# Fitting a minibinder to a DUF3108 domain-containing protein

A surface that mixes oily and charged side chains poses a double problem: a binder must cover the nonpolar groups without stranding the charges away from water or a partner. This site on a DUF3108 domain-containing protein from Rhodospirillales has that mixture, with aromatic and aliphatic residues along its strands, several arginines, and aspartates in its loops.

Target sequence: MRALRPIMAALVLLLSSQAAAATPAFLASQPEQVLAFDVTRNGGTIGYHTYAFRPRKGGFEVRVEADIRVSFLLIPFFVYEQQGVEVWENGRLKSLDYVTNDDGARHAVKAELAGGRLRVSVDGQPHTTHPEMIPGSLWYPPSPDHTMMLDPGDGNPTPLKVQRLGEETITVRGKPTPTTRWLWDDGLRRELWYDTRQTLVQVWIRGDDGSDIYYVLK

Starting 88-residue minibinder: MINFKFPDPSGPYFALKIYREGKPKPIIFPMKLNDERMKLVKDVIKNPKEFYKQVKKKYPRVIFIQQIEKDENGNVEIFIYDDESLKR

A model of the two together, with the target as the first chain:
């Protein structure tokens, strides 16, 4: 039964490689910038989702903010609020700290990479330990090798299917923009558009109610 | 990650559906049924004429509004607001 131990070691190395993400080219040329999205539901603005990038020693940080509200006549039918910070070094997630209000379901999620494993704390509970994986964060181009994500909203490791769907030119800020389109399926089908500098420029999501959700880059 | 999971139709929920002239699909505002939100809703709809007038300001082509309430026991109530029902 000695052959099983080398196989297990190879599987661990394979899982470690799937957590790496290439630093997008747009950060190399503009390391301090903001990606600000208007979020629309069936064509009407319902809020915003923002990624702010800042260099730091050894890498960069990403500050994430989202405030999404479906309201009618001042009644809040759905509320989603999120603030988070991700620290990245050498294309790897070193740590994250997120606070989320998902329509009343509130979570504080902290994670850190230690010894090639991801230590996760949710709502002050004792840490759990997981294989290294990417966060559920859309600003960087994914890879089909990414088969698990850590959901920053609730701290759960979540199966992920990523598939390249092809190239297309879309309108971004009123200009024709060449992009690569990707499937990101984490239990909910999302489609992501990245330009030739690997900048996220559009997201589409089908809401459970059949609504069309777009992230529109400002 | 936000998942845009609006109310589970198998549980308690509230929805407003706004039907407009010349549009095959209504605009839908679904929400989870809870006491705080329902107090706000009932305050808004307590004067049906004013409620419908406010909806017409935002959606001038509205022909009727369907209000759907499903309680914890699975009982469903549906209310309709249109020009005819508000003349009385």
């Amino acid at each position: 039964m000695r052959a099983l131990r080398p196989i297990m070691a190879a599987l661990v190395l394979l899982l470690s490689s799937q957590a790496a993400a290439a630093t997008p080219a747009f950060l190399a040329s503009q390391p301090e910038q903001v990606l600000a999205f208007d979020v629309t539901r069936n064509g009407g603005t319902i809020g915003y989702h923002t990624y702010a990038f800042r260099p730091r020693k050894g890498g960069f940080e990403v500050r994430v903010e989202a405030d999404i509200r479906v309201s009618f006549l001042l009644i809040p039918f759905f509320v989603y609020e999120q603030q988070g910070v991700e620290v990245w070094e050498n294309g790897r997630l070193k740590s994250l700290d997120y606070v989320t209000n998902d329509d009343g379901a509130r979570h504080a999620v902290k994670a850190e990479l230690a010894g090639g494993r991801l230590r996760v704390s949710v709502d002050g509970q004792p840490h759990t330990t997981h294989p290294e994986m990417i966060p559920g964060s859309l600003w960087y181009p994914p890879s089909p090798d990414h088969t698990m994500m850590l959901d920053p909203g609730d701290g759960n490791p979540t199966p992920l299917k990523v598939q390249r769907l092809g190239e297309e030119t879309i309108t971004v800020r009123g200009k024709p923009t060449p992009t690569t389109r990707w499937l990101w399926d984490d239990g909910l089908r999302r489609e992501l558009w990245y330009d030739t500098r690997q900048t996220l420029v559009q997201v589409w999501i089908r809401g459970d109610d059949g609504s069309d959700i777009y992230y529109v880059l400002k | 990650m936000i998942n845009f999971k609006f109310p589970d139709p198998s549980g308690p929920y509230f929805a407003l559906k706004i039907y407009r002239e010349g549009k095959p699909k209504p605009i839908i505002f679904p929400m989870k049924l809870n006491d705080e939100r329902m107090k706000l809703v009932k305050d808004v709809i307590k004067n049906p004429k004013e409620f419908y007038k406010q909806v017409k300001k935002k959606y001038p082509r509205v022909i009727f509004i369907q209000q759907i309430e499903k309680d914890e026991n699975g009982n469903v109530e549906i209310f309709i607001y249109d020009d005819e029902s508000l003349k009385r």

All structures and binding outcomes here are computed predictions, not measurements.

The starting binder engages two main regions. Its N-terminal loop lies against target Ile68, Phe78, Tyr80 and Asp208, while its strands and helices meet target Phe72, Leu73, Ile75 and Phe77. Each variant changes binder residues in the baseline, the best design so far. Residues belong to the binder unless marked as the target's.

## Threonine in place of Ile28, lysine of Met31, leucine of Phe51, methionine of Tyr59

In strand 2, the Ile28 backbone bonds to target Arg41 and Met31 touches target Phe77. Phe51 and Tyr59 meet target Leu73 and Phe72, respectively.

Predicted affinity is greatly diminished versus the baseline. No reliable pose emerges, so contacts cannot explain the loss, though lysine plausibly suits its nonpolar surroundings poorly.

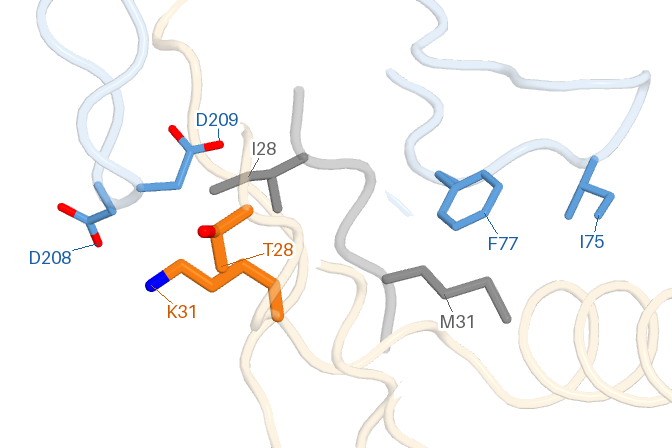
Lys31 and Thr28 overlaid on the earlier pose near target Ile75, Phe77 and Asp209, with old side chains gray, new ones orange and target residues blue. In every panel, a dashed line is a polar contact in that particular model; the text follows the consensus of the predictions, so the two can differ.

## Leucine in place of Ile2, isoleucine of Phe4, glycine of Phe29, serine of Lys58

Ile2 and Phe4 share target Ile68, while Phe29 and Lys58 share target Phe72.

Computed affinity after these changes is sharply reduced. The pose shifts, Ile4 moves toward target Arg41 and Val70, and Gly29 and Ser58 make no lasting contact. Removing two interface rings probably costs much nonpolar packing.

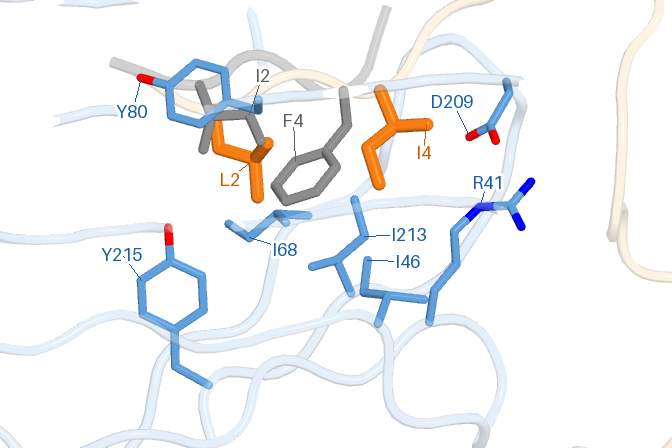
Ile4 and Leu2 near target Arg41, Ile68, Tyr80 and Ile213.

## Glutamate in place of Ile2 and Lys39, asparagine of Asp43, phenylalanine of Tyr59

Ile2 nestles among target Ile68, Phe78 and Tyr80, and Tyr59 touches target Phe72. Lys39 and Asp43, in helix 1, have no steady target partner.

By the model's reckoning, this variant binds more weakly than the baseline. Phe59 keeps its contact, but Glu2 leaves the nonpolar cluster to hydrogen-bond with target His49, probably a poor exchange.

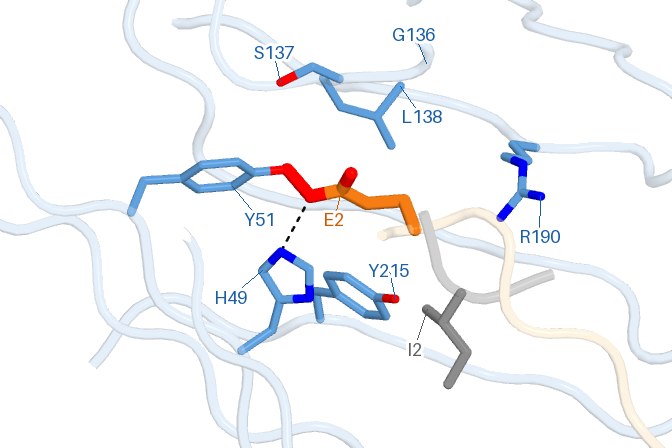
Glu2 near target His49 and Arg190, with the old binder overlaid on the new pose.

## Proline in place of Ile2, tyrosine of Phe29, valine of Lys58

Ile2 touches target Phe78 and Tyr80, Phe29 spans target Val70, Phe72 and Phe77, and Lys58 reaches target Phe72 from helix 2.

Predicted affinity falls far below the baseline. The model finds no dependable pose, leaving the cause unresolved.

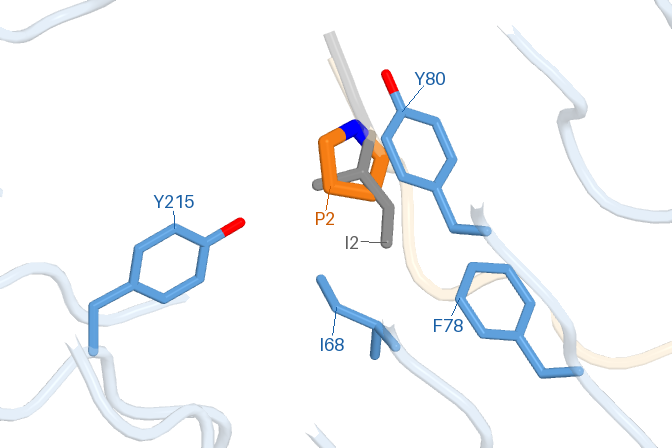
Pro2 with target Ile68, Phe78 and Tyr80.

## Arginine in place of Asn3, histidine of Lys5, glutamate of Tyr59

Asn3 grazes target Leu188 and Arg190, Lys5 rests against target Asp208, and Tyr59 against target Phe72.

Modelled affinity is greatly reduced. Arg3 forms a salt bridge with target Asp186 and His5 bonds to target Asp208, but Arg3 also approaches target Arg190, and Glu59 loses contact. Repulsion and lost packing may outweigh the new bonds.

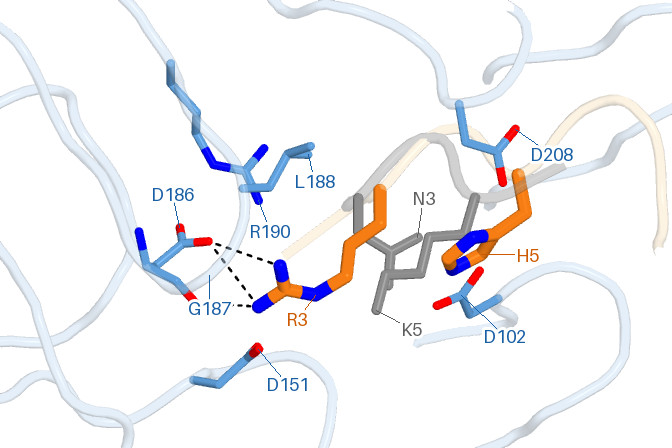
Arg3 and His5 near target Asp186, Arg190 and Asp208.

## Glutamate in place of Ile2 and Ile28, valine of Pro30, isoleucine of Val55

Ile2 occupies its nonpolar cluster, Ile28 bonds to target Arg41, Pro30 brushes target Phe77, and Val55 meets target Phe72.

The model rates this variant a far weaker binder than the baseline. Glu2 bonds to target His49 and Tyr215, Glu28 keeps the backbone bond, and Ile55 adds target Leu73. Dehydrating a carboxylate beside target Ile68 may cost more than these contacts repay.

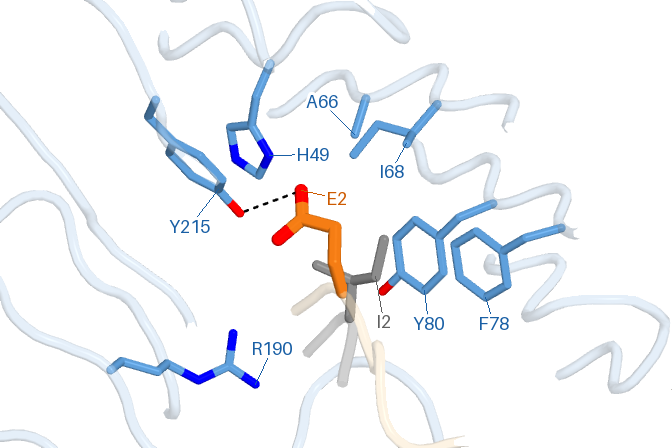
Glu2 among target His49, Ile68, Tyr80 and Tyr215.

## Tyrosine in place of Lys5, lysine of Met31, arginine of Gln54

The original residues touch target Asp208, Phe77 and Leu73, respectively.

Expected affinity is much diminished versus the baseline, and no trustworthy pose results. Both variants containing Lys31 behave this way, which casts suspicion on that charge without isolating it.

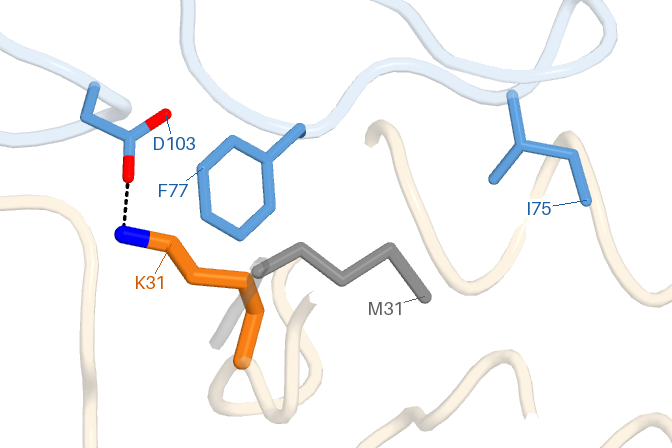
Lys31 with target Ile75, Phe77 and Asp103.

## Proline in place of Ile2, alanine of Pro30, leucine of Gln67

Ile2 contacts target Ile68, Phe78 and Tyr80. Pro30 only skims the target, and Gln67, in strand 3, makes no steady contact.

Predicted affinity improves, and this variant becomes the baseline. Pro2 retains target Phe78 and Tyr80, the Met1 backbone bonds to target Tyr80, and Phe4 and Ile28 gain target Phe78 and Asp209, respectively. Proline may stiffen the loop usefully, but its earlier appearance in a losing variant suggests that the accompanying changes matter.

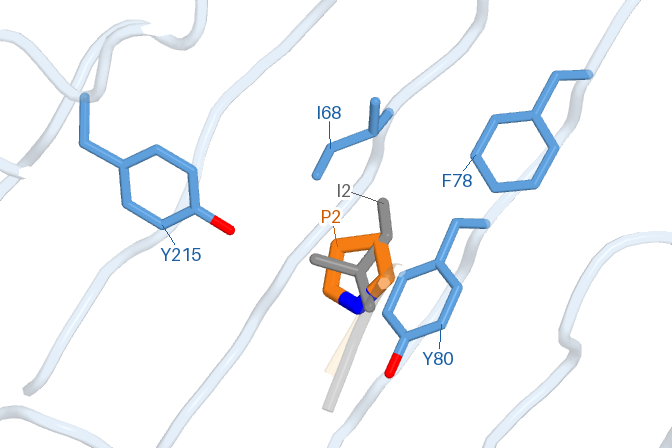
Pro2 beside target Phe78 and Tyr80.

## Methionine in place of Phe6, glutamate of Gln54

In the new baseline, the Phe6 backbone bonds to target Asp208, and Gln54 touches target Leu73 from helix 2.

By the model's reckoning, this variant is a stronger binder, and both changes carry forward. Met6 keeps the bond and settles against target Asp208 and Asp209, while Glu54 preserves its contact. Asn3 gains a hydrogen bond to target Arg190, and Arg37 one to the backbone of target Phe77. Flexible methionine may fit this loop better than a ring.

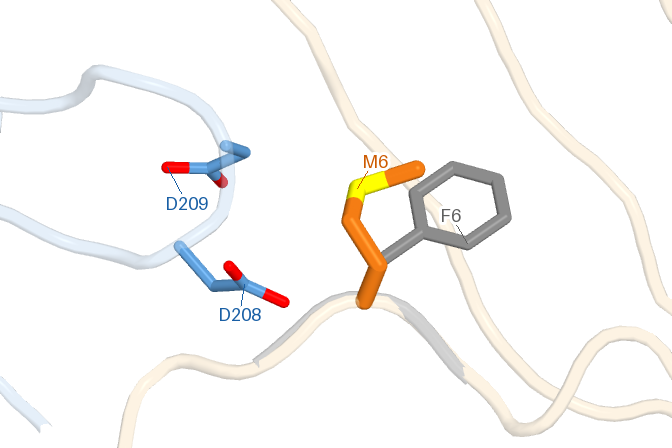
Met6 beside target Asp208 and Asp209.

## Glutamate in place of Pro2 and Ile28, valine of Ala30, arginine of Lys58

Pro2 touches target Phe78 and Tyr80, Ile28 target Asp209, and Lys58 target Phe72. Ala30 grazes target Phe77.

Computed affinity drops far below the baseline. Glu2 again bonds to target His49 and Tyr215 but gives up target Phe78, and Glu28 no longer touches target Asp209. Charge burial and repulsion between acids are likely contributors.

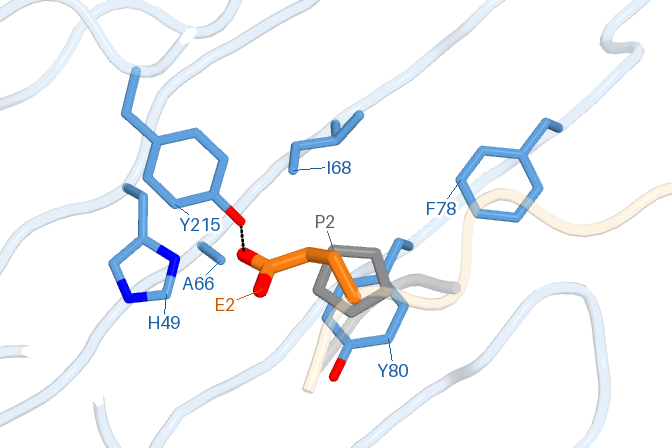
Glu2 near target His49, Phe78, Tyr80 and Tyr215.

## Valine in place of Phe14, glutamate of Ile28, aspartate of Ala30

Phe14, in strand 1, leans on target Phe77, which Ala30 brushes. Ile28 lies against target Asp209.

Predicted affinity after these changes is sharply reduced. Val14 loses contact, Glu28 keeps only its backbone bond, and Asp30 sits near target Asp209. Clustered negative charge probably compounds the lost aromatic packing.

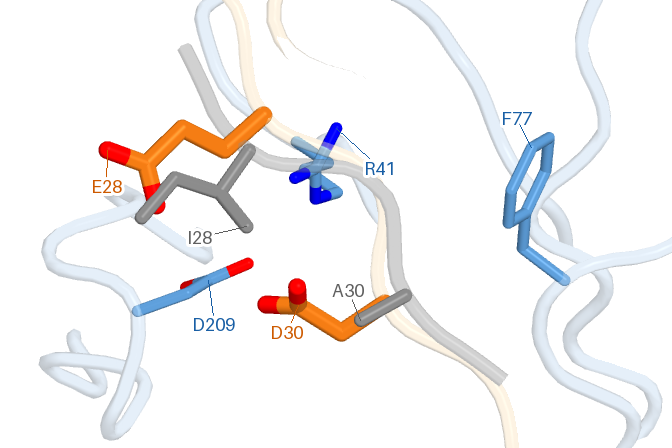
Glu28 and Asp30 near target Arg41, Phe77 and Asp209.

## Threonine in place of Asn3, leucine of Ile28, aspartate of Glu54, tryptophan of Tyr59

Asn3 bonds to target Arg190. The others touch target Asp209, Leu73 and Phe72, respectively.

The model judges this variant a much weaker binder than the baseline. Asp54 and Trp59 keep their partners, but Thr3 loses the hydrogen bond and Leu28 the packing. Even conservative changes may disturb a fit that depends on side-chain shape.

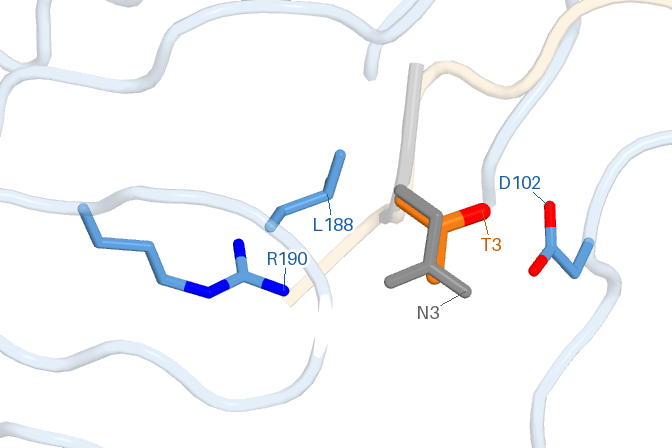
Thr3 near target Asp102, Leu188 and Arg190.

## Tyrosine in place of Met31, isoleucine of Val44

Met31 touches target Ile75 and Phe77, and Val44 reaches target Ile75 from helix 1.

Modelled affinity is greatly diminished versus the baseline. Both replacements keep their partners, yet Pro2, Phe29 and Arg37 each lose a contact. The added bulk may push the binder out of register.

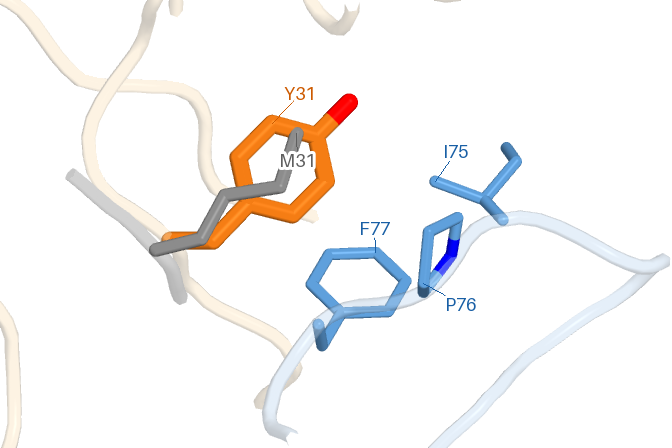
Tyr31 beside target Ile75, Pro76 and Phe77.

## Glutamate in place of Met1, tyrosine of Phe4, histidine of Met6

Met1 lies against target Leu138 and Met149, Phe4 against target Ile68, Ile205 and Ile213, and Met6 against target Asp208 and Asp209.

Expected affinity is reduced. Tyr4 preserves the ring's contacts, but Glu1 trades much of its packing for bonds to target His49, Tyr51 and Tyr215, and His6 nearly disengages. Lost packing at both ends of this segment is a plausible cause.

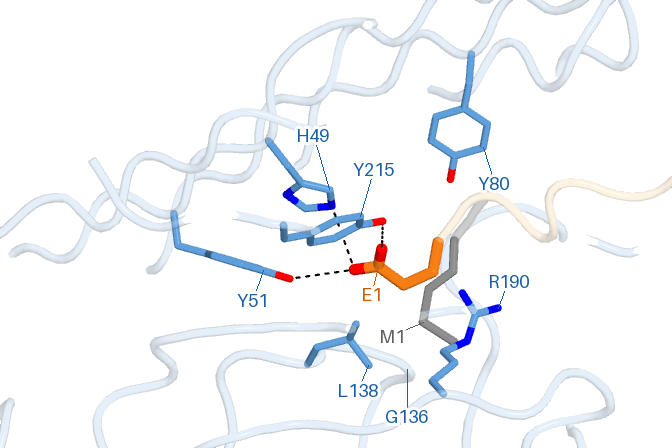
Glu1 among target His49, Tyr51, Leu138 and Tyr215.

## Methionine in place of Phe29, isoleucine of Lys32, leucine of Arg37

Phe29 spans target Arg41, Val70, Phe72 and Phe77. Arg37 bonds to the target backbone and pairs with target Asp103, which Lys32 grazes.

By the model's reckoning, binding is far weaker than the baseline's. Met29 loses target Arg41, Ile32 makes no steady contact, and Leu37 merely touches target Pro76. Losing arginine's salt bridge and hydrogen bonds probably contributes.

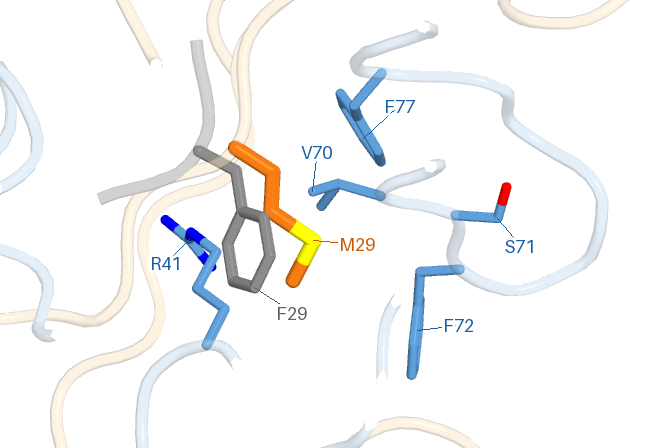
Met29 near target Arg41, Val70, Phe72 and Phe77.

## Serine in place of Met6, isoleucine of Met31, phenylalanine of Glu54, tyrosine of Lys58

Met6 meets target Asp208 and Asp209, and Met31 target Ile75 and Phe77. Glu54 and Lys58 touch target Leu73 and Phe72, respectively.

Predicted affinity falls steeply from the baseline. Both new rings make contact, and Ser6 swaps packing for a hydrogen bond, but Ile31 loses target Ile75 and Phe4 loses its backbone bond to target Asp208. The rings apparently cannot offset these losses.

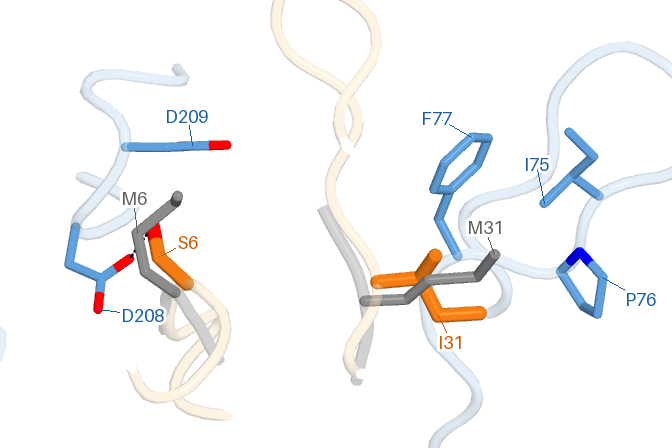
Ser6 and Ile31 with target Ile75, Phe77, Asp208 and Asp209.

## Tyrosine in place of Lys17 and Phe29, valine of Lys58 and Phe79

Phe29 spans target Arg41, Val70, Phe72 and Phe77, and Lys58 touches target Phe72. Lys17 and Phe79, in strands 1 and 4, lack steady target contacts.

Computed affinity improves, making this the baseline. Tyr29 and Val58 keep the same partners, and Tyr17 and Val79 gain none, so the contacts do not explain the improvement. Pro2, Tyr29 and Val58 fared badly together in the starting design, suggesting that their effect depends on the surrounding sequence.

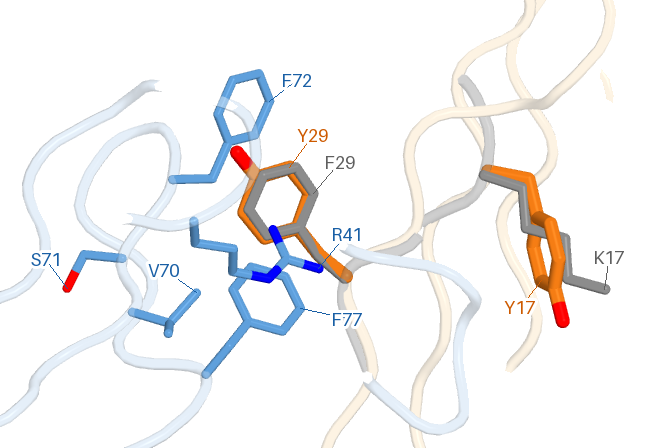
Tyr29 and Tyr17, shown with target Arg41, Val70, Phe72 and Phe77.

## The resulting design

This last variant is the best overall, with a confidently modelled interface and far better predicted binding than the start. It carries Pro2, Met6, Tyr17, Tyr29, Ala30, Glu54, Val58, Leu67 and Val79.

Final sequence: MPNFKMPDPSGPYFALYIYREGKPKPIIYAMKLNDERMKLVKDVIKNPKEFYKEVKKVYPRVIFIQLIEKDENGNVEIVIYDDESLKR

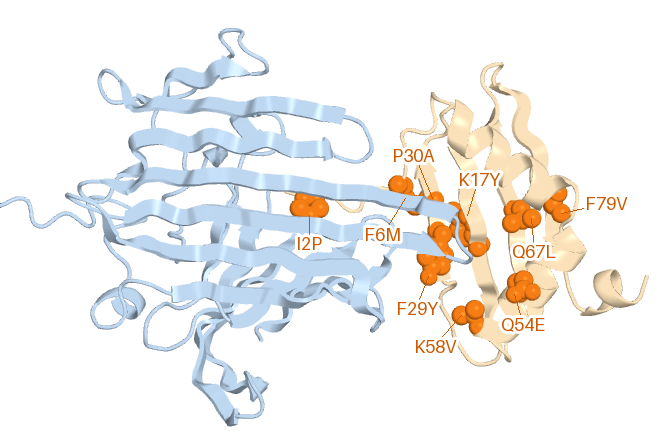
The final complex, with the target pale blue, the binder pale orange and side chains that differ from the start as orange spheres.

## What this target wants from a binder

Because every variant combines changes, preferences at single positions remain inferences. In the N-terminal loop, the predictions favor nonpolar side chains supported by hydrogen bonds: Met1 against target Leu138 and Met149, proline or isoleucine at position 2, and a ring at position 4 among the target's isoleucines. Asn3 bonds to target Arg190, while Phe4 and Met6 hold target Asp208 through their backbones.

Around target Phe72 and Phe77, they favor aromatic residues at positions 14, 29 and 59 and flexible methionine at 31. Ile28 covers target Asp209, and Arg37 links target Asp103 with the target backbone.

The predictions disfavor glutamate at positions 1 and 2, acids at 28 and 30 near target Asp209, arginine at 3 beside target Arg190, and charge, branching or bulk at 31. New polar bonds seldom appear to repay the nonpolar packing they displace.